# Reading a nanobody interface on a helix-turn-helix protein

A phenylalanine ring stands out at this binding site, on a helix just beyond a short glycine-containing loop. It belongs to the target, a DNA-binding helix-turn-helix protein from Pachyviridae, and the binder is a nanobody of 112 residues.

Target sequence: MAQTYIDHTETEQEIIMQFADYVSERMQNLGITQGFISRETGISQGDISKIIRGLKRPSIVTASRILKAINSEINFNAKR

Starting nanobody: EVQLVESGGGLVQAGGSLRLSCVASGITIGTNLMAWYRQPPGNERDWVATIYDDYTNYADSVKGRFTVSRDNAKNTLYLQMNSLEPEDTATYYCWDLKGNIWGQGTLVTVSS

Backbone model:
Amino acid sequence: MAQTYIDHTETEQEIIMQFADYVSERMQNLGITQGFISRETGISQGDISKIIRGLKRPSIVTASRILKAINSEINFNAKR
Amino acid sequence: EVQLVESGGGLVQAGGSLRLSCVASGITIGTNLMAWYRQPPGNERDWVATIYDDYTNYADSVKGRFTVSRDNAKNTLYLQMNSLEPEDTATYYCWDLKGNIWGQGTLVTVSS
């Protein structure tokens, strides 16, 4: 059976996976589950699972809510 | 003012036990997420154990030897450490997720 994967651009997929990897690392460092994030954010556990597997692109608002639940935040840096 | 104060550290021989306490003031710890971390000499701070609601979770290196618990009447988080090994030597910190508050740490030294 073939699994369907949503095709993203190379740069887009890189960013999606960078976020997913960061969240997964924070979960490991905090000893928490997807269920904790789902409860704290109100985002379904199915969506959390897809996001941390790099299979779903979160909006910036969704990403911010996930990060807040894991004591993290988005920062913007200007290039020089 | 919110504070977390660890205590119960000390020198113990390998195979021994210690119970660490983390007393909170200025907040009610309730069912909120709290965690224990440790910093071995010359190393990064590592996660040890987490408690929230009735859920507990442990780093692989301490599973079966350490138990995290809390007593809401005393507003205190505990870490029971059994079968201690020299590799458990570290400064132990408690941490509160909601307030992003760290305690001052308590030193545990496990000798051979």

Numbering runs sequentially along each chain and follows no antibody convention. Every structure here is computed, and every effect on binding comes from a calculated interface score, not a measurement.

On the target, Gly31, Ile32 and Thr33 form the loop, with Arg26, Asn29 and Leu30 in the helix before it and Phe36 and Arg39 in the helix after. Nearby, helical Lys68, Ala69 and Ile70 lead into another loop at Asn71. The nanobody meets the site with its framework and its three binding loops, CDR1 to CDR3. Each candidate is made from, and compared with, the best design so far.

## 1. Tyr52→Gln

What happens when the binder's Tyr52, in CDR2, becomes glutamine? The result is a large predicted loss, so the starting design stays. Tyrosine lies against the target's Ile32, Phe36 and Arg39 and hydrogen-bonds to Thr33, whereas the candidate has no reliable docked arrangement. Glutamine can form hydrogen bonds, but probably cannot replace a broad ring on this partly hydrophobic surface.

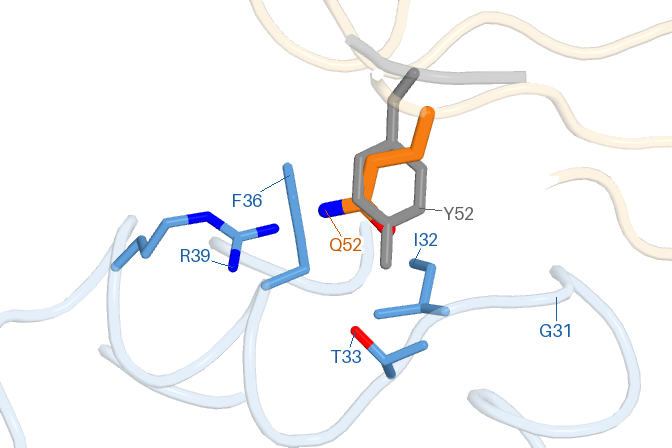
Tyr52→Gln beside target Ile32, Thr33, Phe36 and Arg39, with the old side chain gray, the new one orange and target residues blue. The close-ups each come from a single predicted structure, whose polar contacts are dashed; only those that persist from model to model count as bonds in the text.

## 2. Tyr55→Trp + Leu97→Gly

How does tryptophan at CDR2 position 55 fare together with glycine at CDR3 position 97? The pair comes out ahead in the prediction, and both edits are carried forward. Tyr55 rested on the target's Thr33, while Trp55 covers Ile32 and Phe36, a natural setting for a large aromatic. Leu97 touched Phe36 and Asn71; Gly97 instead hydrogen-bonds through its backbone to Arg26.

The whole binder also shifts. Its Leu33 leaves Phe36 for Leu30 and Asn71, its Thr50 stops touching Gly31, and its Tyr52 trades Ile32 for a hydrogen bond to the Lys68 backbone. Neither edit can be credited alone.

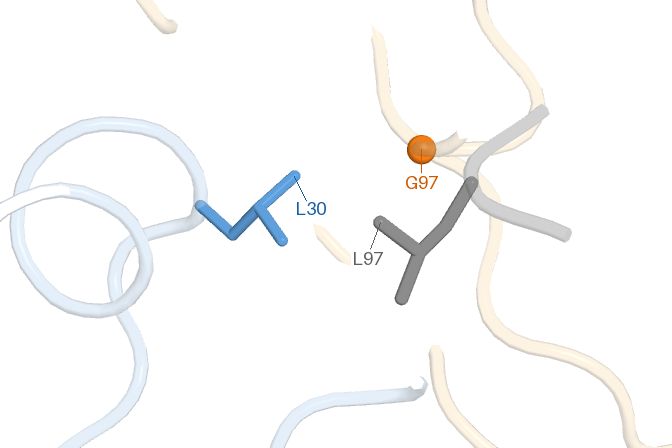
Leu97→Gly near target Leu30, with the old binder laid onto the new pose.

## 3. Asn57→Tyr

What does tyrosine do in place of the binder's Asn57, in CDR2? It is predicted to diminish binding sharply and is dropped. Asn57 hydrogen-bonds to the backbone of the target's Gly31, and with tyrosine the complex cannot be placed with confidence. A short amide suits an exposed backbone, and the much longer ring probably cannot reproduce that geometry.

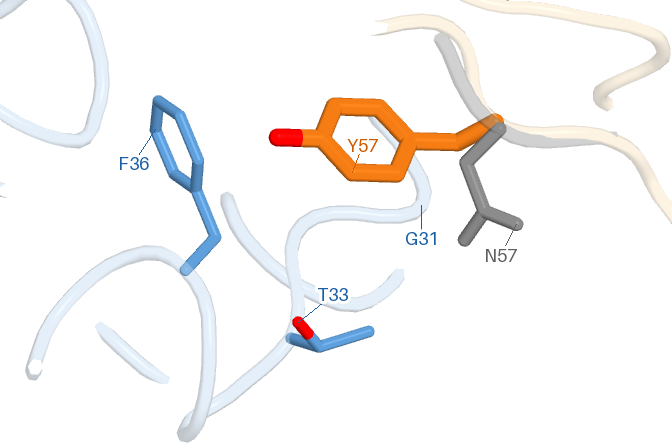
Asn57→Tyr near target Gly31, Thr33 and Phe36, with the variant laid onto the earlier pose.

## 4. Asn100→Pro

How does the design respond to proline at CDR3 position 100? This candidate is superior by the score and becomes the best design so far. Asn100 hydrogen-bonded to the target's Asn71 in the starting design, but by now has no stable contact, and proline makes none either. Contacts therefore do not explain the result, though proline may help by restricting the loop's flexibility.

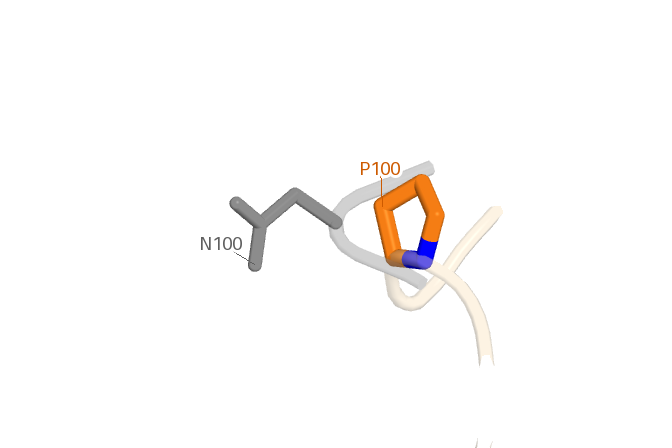
Asn100→Pro, with no target residue close enough to be drawn.

## 5. Tyr52→Arg

What follows from putting arginine at the binder's position 52? The candidate falls behind in the prediction, and tyrosine stays. Arginine still touches the target's Phe36 but lacks tyrosine's hydrogen bond to the Lys68 backbone. Other contacts go too: binder Leu33 with Asn71, Trp55 with Ile32, and the hydrogen bond from framework Trp47 to the Leu30 backbone. A flexible, charged chain seems to support the neighbouring contacts less well than a ring.

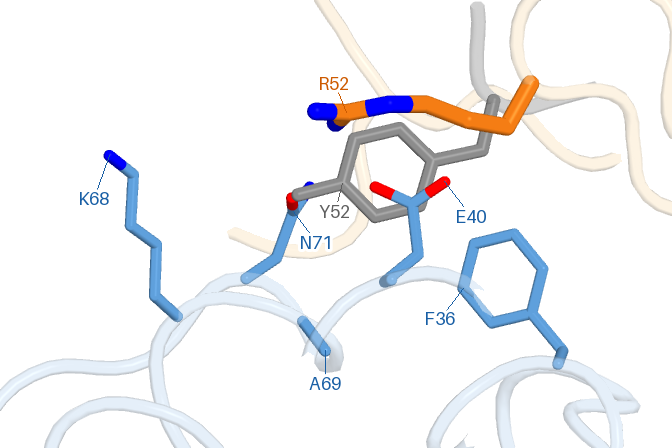
Tyr52→Arg among target Phe36, Glu40, Lys68, Ala69 and Asn71.

## 6. Thr50→Ala

What is the effect of alanine at CDR2 position 50? A large predicted loss follows, and Thr50 is retained. Threonine hydrogen-bonds to the backbone of the target's Leu30. Alanine has neither its hydroxyl nor its branched shape, and no dependable pose emerges, so either feature could matter.

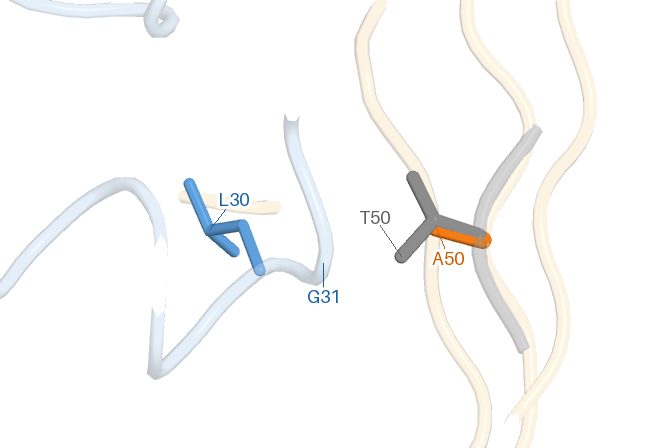
Thr50→Ala near target Leu30 and Gly31, with the variant laid onto the earlier pose.

## 7. Gly97→Phe

How does phenylalanine compare with glycine at CDR3 position 97? It is far inferior by the score and is discarded. In the best design so far, the Gly97 backbone hydrogen-bonds to the target's Arg26 and Asn71; with phenylalanine, the docking becomes uncertain. Having no side chain may be what lets this loop approach so closely.

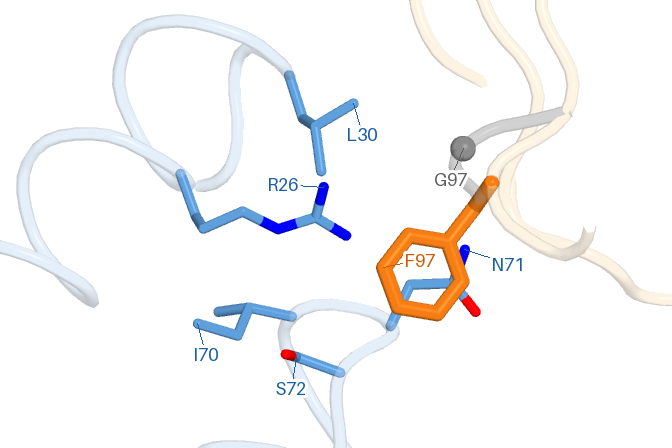
Gly97→Phe near target Arg26, Leu30, Ile70 and Asn71, with the variant laid onto the earlier pose.

## 8. Leu33→Ser

What happens if the binder's Leu33, in CDR1, becomes serine? Predicted binding drops steeply, so leucine remains. Leucine nestles against the target's Leu30 and Asn71, while the serine candidate finds no convincing pose. A small polar side chain would likely leave the hydrophobic Leu30 poorly covered.

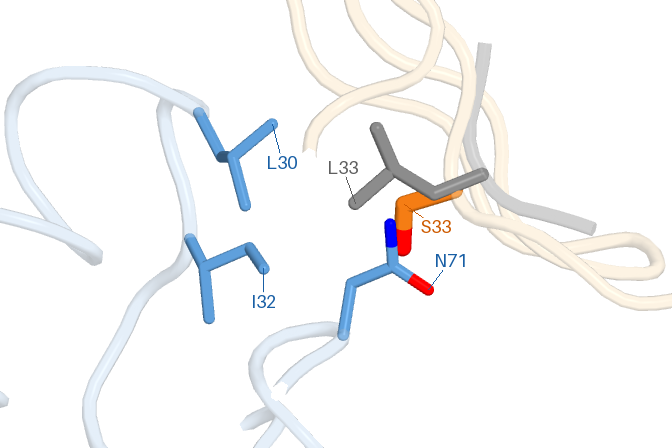
Leu33→Ser beside target Leu30, Ile32 and Asn71.

## 9. Tyr52→Trp

What does tryptophan do at CDR2 position 52? It is predicted to boost binding and joins the best design so far. Tyrosine touched the target's Phe36 and hydrogen-bonded to the Lys68 backbone. Tryptophan gives up that bond but spreads across Ile32, Phe36, Ala69, Ile70 and Asn71. Together with the glutamine and arginine results, this suggests that the position rewards a broad aromatic surface over polar bonding.

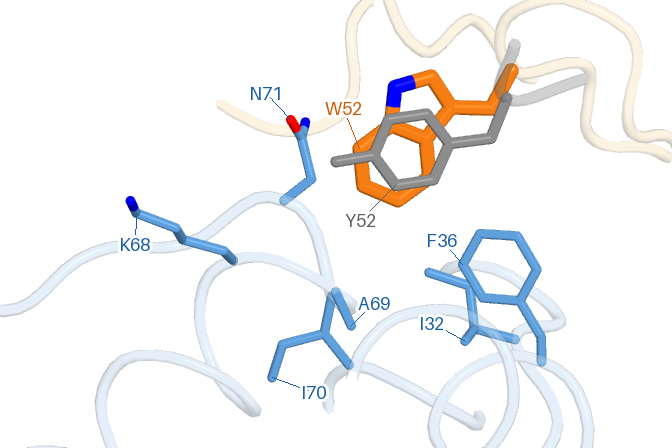
Tyr52→Trp among target Ile32, Phe36, Ala69, Ile70 and Asn71.

## 10. Leu33→Lys + Asp96→Arg

How does the binder fare with lysine at CDR1 position 33 and arginine at CDR3 position 96? The pair lands far behind in the prediction, and neither edit is kept. Leu33 sat against the target's Leu30 and Asn71, Asp96 only grazed Asn71, and the candidate has no trustworthy pose. Burying lysine's charge beside Leu30 could be costly, as could adding positive charge to a loop that meets Arg26, but the effects cannot be separated.

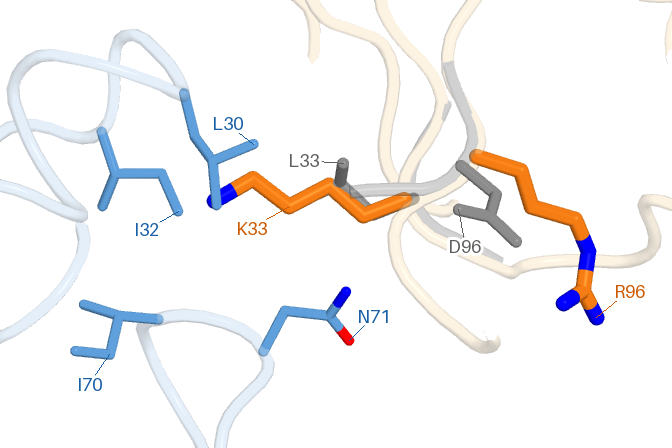
Leu33→Lys + Asp96→Arg near target Leu30, Ile32, Ile70 and Asn71, with the variant laid onto the earlier pose.

## 11. Leu33→Thr

What about threonine at the binder's position 33? It brings a large predicted loss and is set aside. Leucine's contacts with the target's Leu30 and Asn71 give way to an unresolved pose. Threonine has more carbon than serine, but is still polar and probably too short to fill leucine's place.

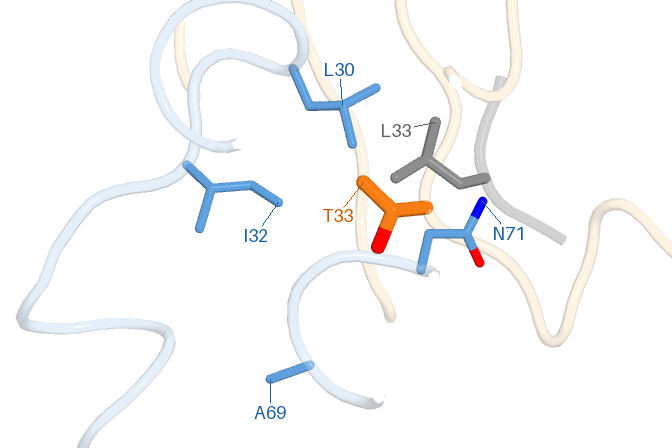
Leu33→Thr beside target Leu30, Ile32, Ala69 and Asn71.

## 12. Thr50→Ser

How does serine compare with the binder's Thr50? By the score it is far inferior, and threonine stays. Serine preserves the hydrogen bond to the target's Leu30 backbone, although the binder's Trp52 loses touch with Ile32. That modest change hardly explains so large a drop. Threonine's methyl group may hold the hydroxyl or its neighbours in position, which would fit the alanine result too.

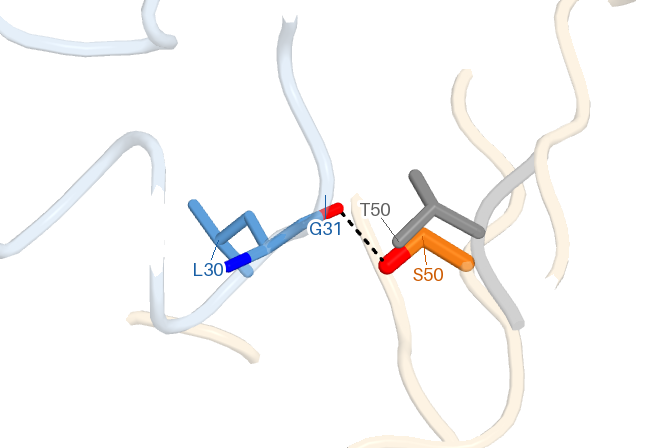
Thr50→Ser beside target Leu30 and Gly31.

## 13. Leu33→Phe + Gly97→Thr

What comes of pairing phenylalanine at CDR1 position 33 with threonine at CDR3 position 97? The combination is predicted to diminish binding greatly and is not adopted. Before, Leu33 touched the target's Leu30 and Asn71 and the Gly97 backbone bonded to Arg26; afterwards, no pose is credible. Both edits add bulk where the chains meet, and either could be responsible.

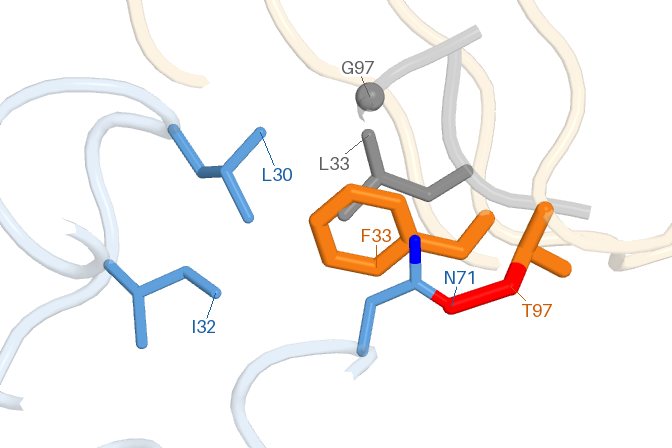
Leu33→Phe + Gly97→Thr near target Leu30, Ile32 and Asn71.

## 14. Leu33→Trp

How does tryptophan perform at the binder's position 33? It comes out far behind in the prediction, leaving leucine in place. The new ring keeps leucine's partners on the target, Leu30 and Asn71, and adds Ile32, Phe36 and Ile70. Binder Thr50 also gains packing on Leu30, and Trp95 on Asn29. However, Trp52 loses Ile32 and Ala69, and Trp47 loses its hydrogen bond to the Leu30 backbone. The added ring appears to compete with Trp52 for the same patch, so touching more residues need not help.

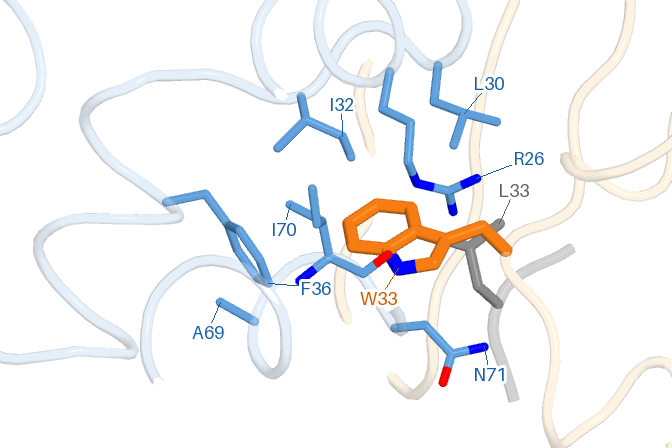
Leu33→Trp among target Leu30, Ile32, Phe36, Ile70 and Asn71.

## 15. Thr50→Val + Gly97→Met

What results from valine at CDR2 position 50 with methionine at CDR3 position 97? The outcome is a heavy predicted loss, and both edits are dropped. Thr50 bonded to the target's Leu30 backbone and Gly97 to Arg26, but this candidate cannot be docked reliably. Valine keeps threonine's shape without its hydroxyl, while methionine may crowd the loop. Their separate costs are unknown.

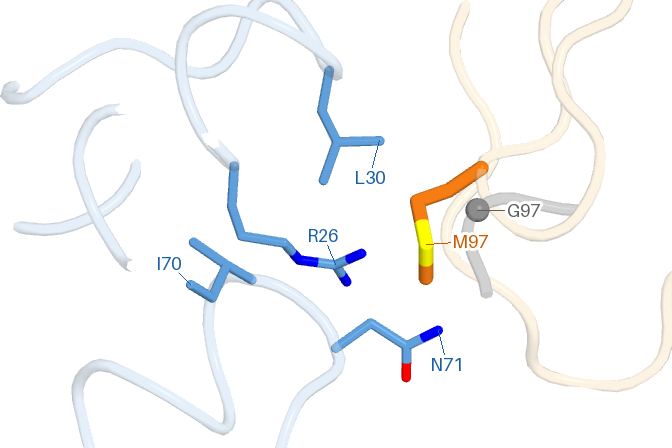
Gly97→Met near target Arg26, Leu30, Ile70 and Asn71.

## 16. Leu33→His + Trp55→Phe

What do histidine at CDR1 position 33 and phenylalanine at CDR2 position 55 do together? They leave the candidate far inferior by the score, so neither carries forward. Leu33 lay on the target's Leu30 and Asn71, and Trp55 on Ile32 and Phe36; the new pair yields no well-defined pose. Histidine is more polar than leucine, and phenylalanine smaller than tryptophan. Since other replacements for Leu33 lose on their own, this says little about Phe55.

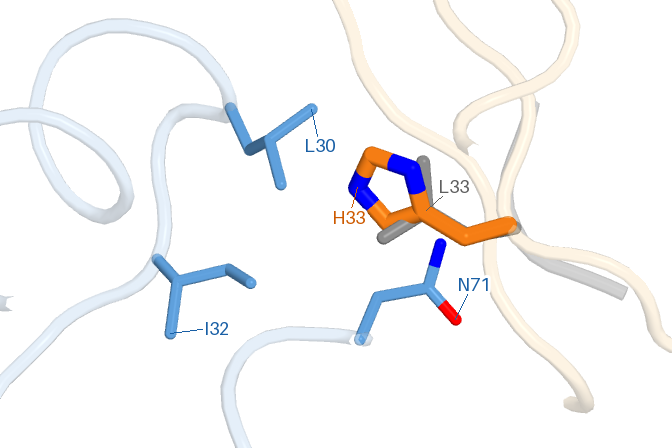
Leu33→His near target Leu30, Ile32 and Asn71, with the variant laid onto the earlier pose.

## 17. Gly97→Tyr

What happens with tyrosine at CDR3 position 97? Predicted binding falls a long way, and glycine is kept. In place of glycine's backbone bond to the target's Arg26, tyrosine touches Phe36, Ala69 and Asn71 and hydrogen-bonds to the Ala69 backbone.

The binder shifts as well. Its Leu33 moves from Leu30 and Asn71 to Ile32 and Phe36, Thr50 touches Gly31 again, and Trp47 loses its bond to the Leu30 backbone. This resembles the starting arrangement, which had leucine at 97, suggesting that a large side chain here pushes the binder out of its more favorable seat.

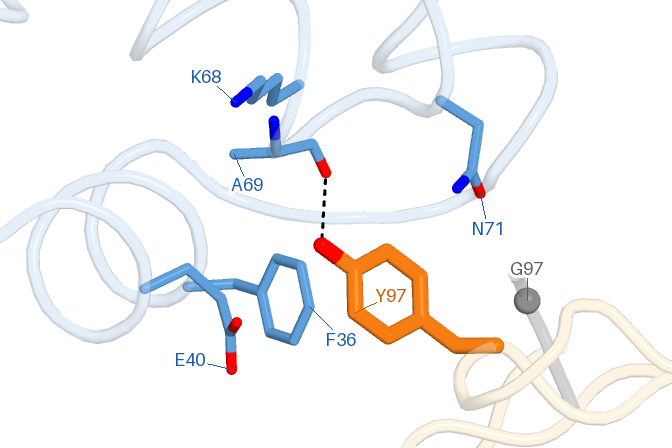
Gly97→Tyr near target Phe36, Lys68, Ala69 and Asn71, with the old binder laid onto the new pose.

## 18. Trp95→Leu

How does leucine fare in place of the binder's Trp95, in CDR3? It is inferior by the score, and tryptophan remains. Trp95 rests on the target's Leu30, while leucine makes no lasting contact. Gly97 gains a backbone bond to Asn71, but Trp47 loses its bond to the Leu30 backbone. Leucine is hydrophobic too, yet apparently lacks the reach.

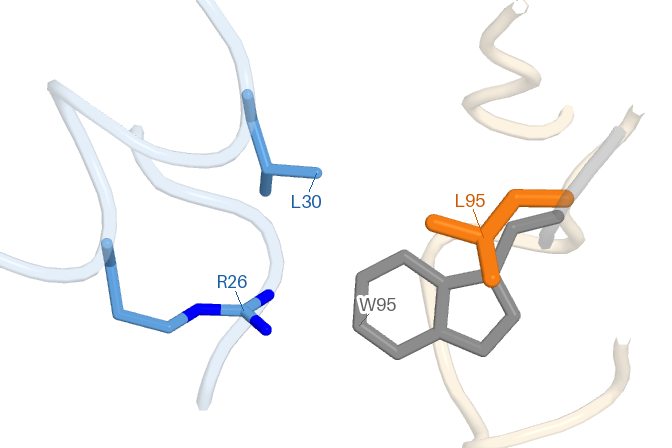
Trp95→Leu near target Arg26 and Leu30.

## The resulting design

The best design overall is candidate 9, carrying Tyr52→Trp + Tyr55→Trp + Leu97→Gly + Asn100→Pro. It comes out far ahead of the start in the prediction, with a modelled interface of moderate confidence.

Final nanobody: EVQLVESGGGLVQAGGSLRLSCVASGITIGTNLMAWYRQPPGNERDWVATIWDDWTNYADSVKGRFTVSRDNAKNTLYLQMNSLEPEDTATYYCWDGKGPIWGQGTLVTVSS

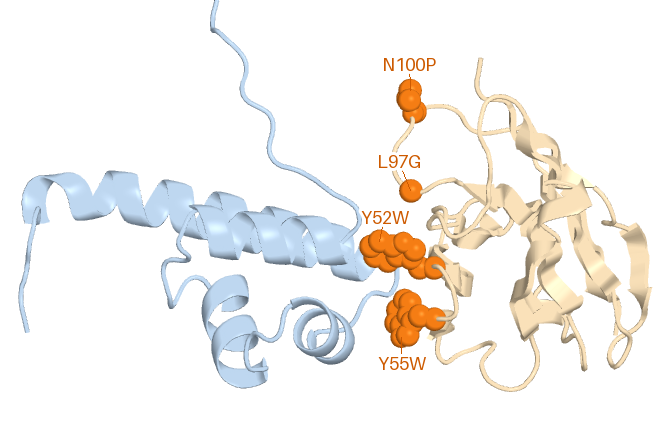
The whole final complex, with the target pale blue, the binder pale orange and the side chains that differ from the start as orange spheres.

## What this target wants from a binder

The predictions favor broad aromatics over the target's Ile32 and Phe36. Binder Trp52 has the clearest support and extends to Ala69, Ile70 and Asn71. Trp55 shares the patch, though its benefit is never separated from that of Gly97.

Around the target's Leu30, they favor a medium-sized aliphatic leucine at binder position 33 and a long-reaching tryptophan at 95. The backbone from Asn29 to Gly31 is met by hydrogen bonds from Thr50, Asn57 and the unedited framework residues Tyr37 and Trp47. In CDR3, they favor glycine at 97, whose backbone reaches Arg26, and proline at 100, which makes no steady contact.

The predictions argue against flexible polar or charged side chains at 52, small polar or oversized ones at 33, trimming Thr50 or Trp95, and bulky rings at 57 or 97. New contacts are also no guide on their own when they displace the ones that seat the binder.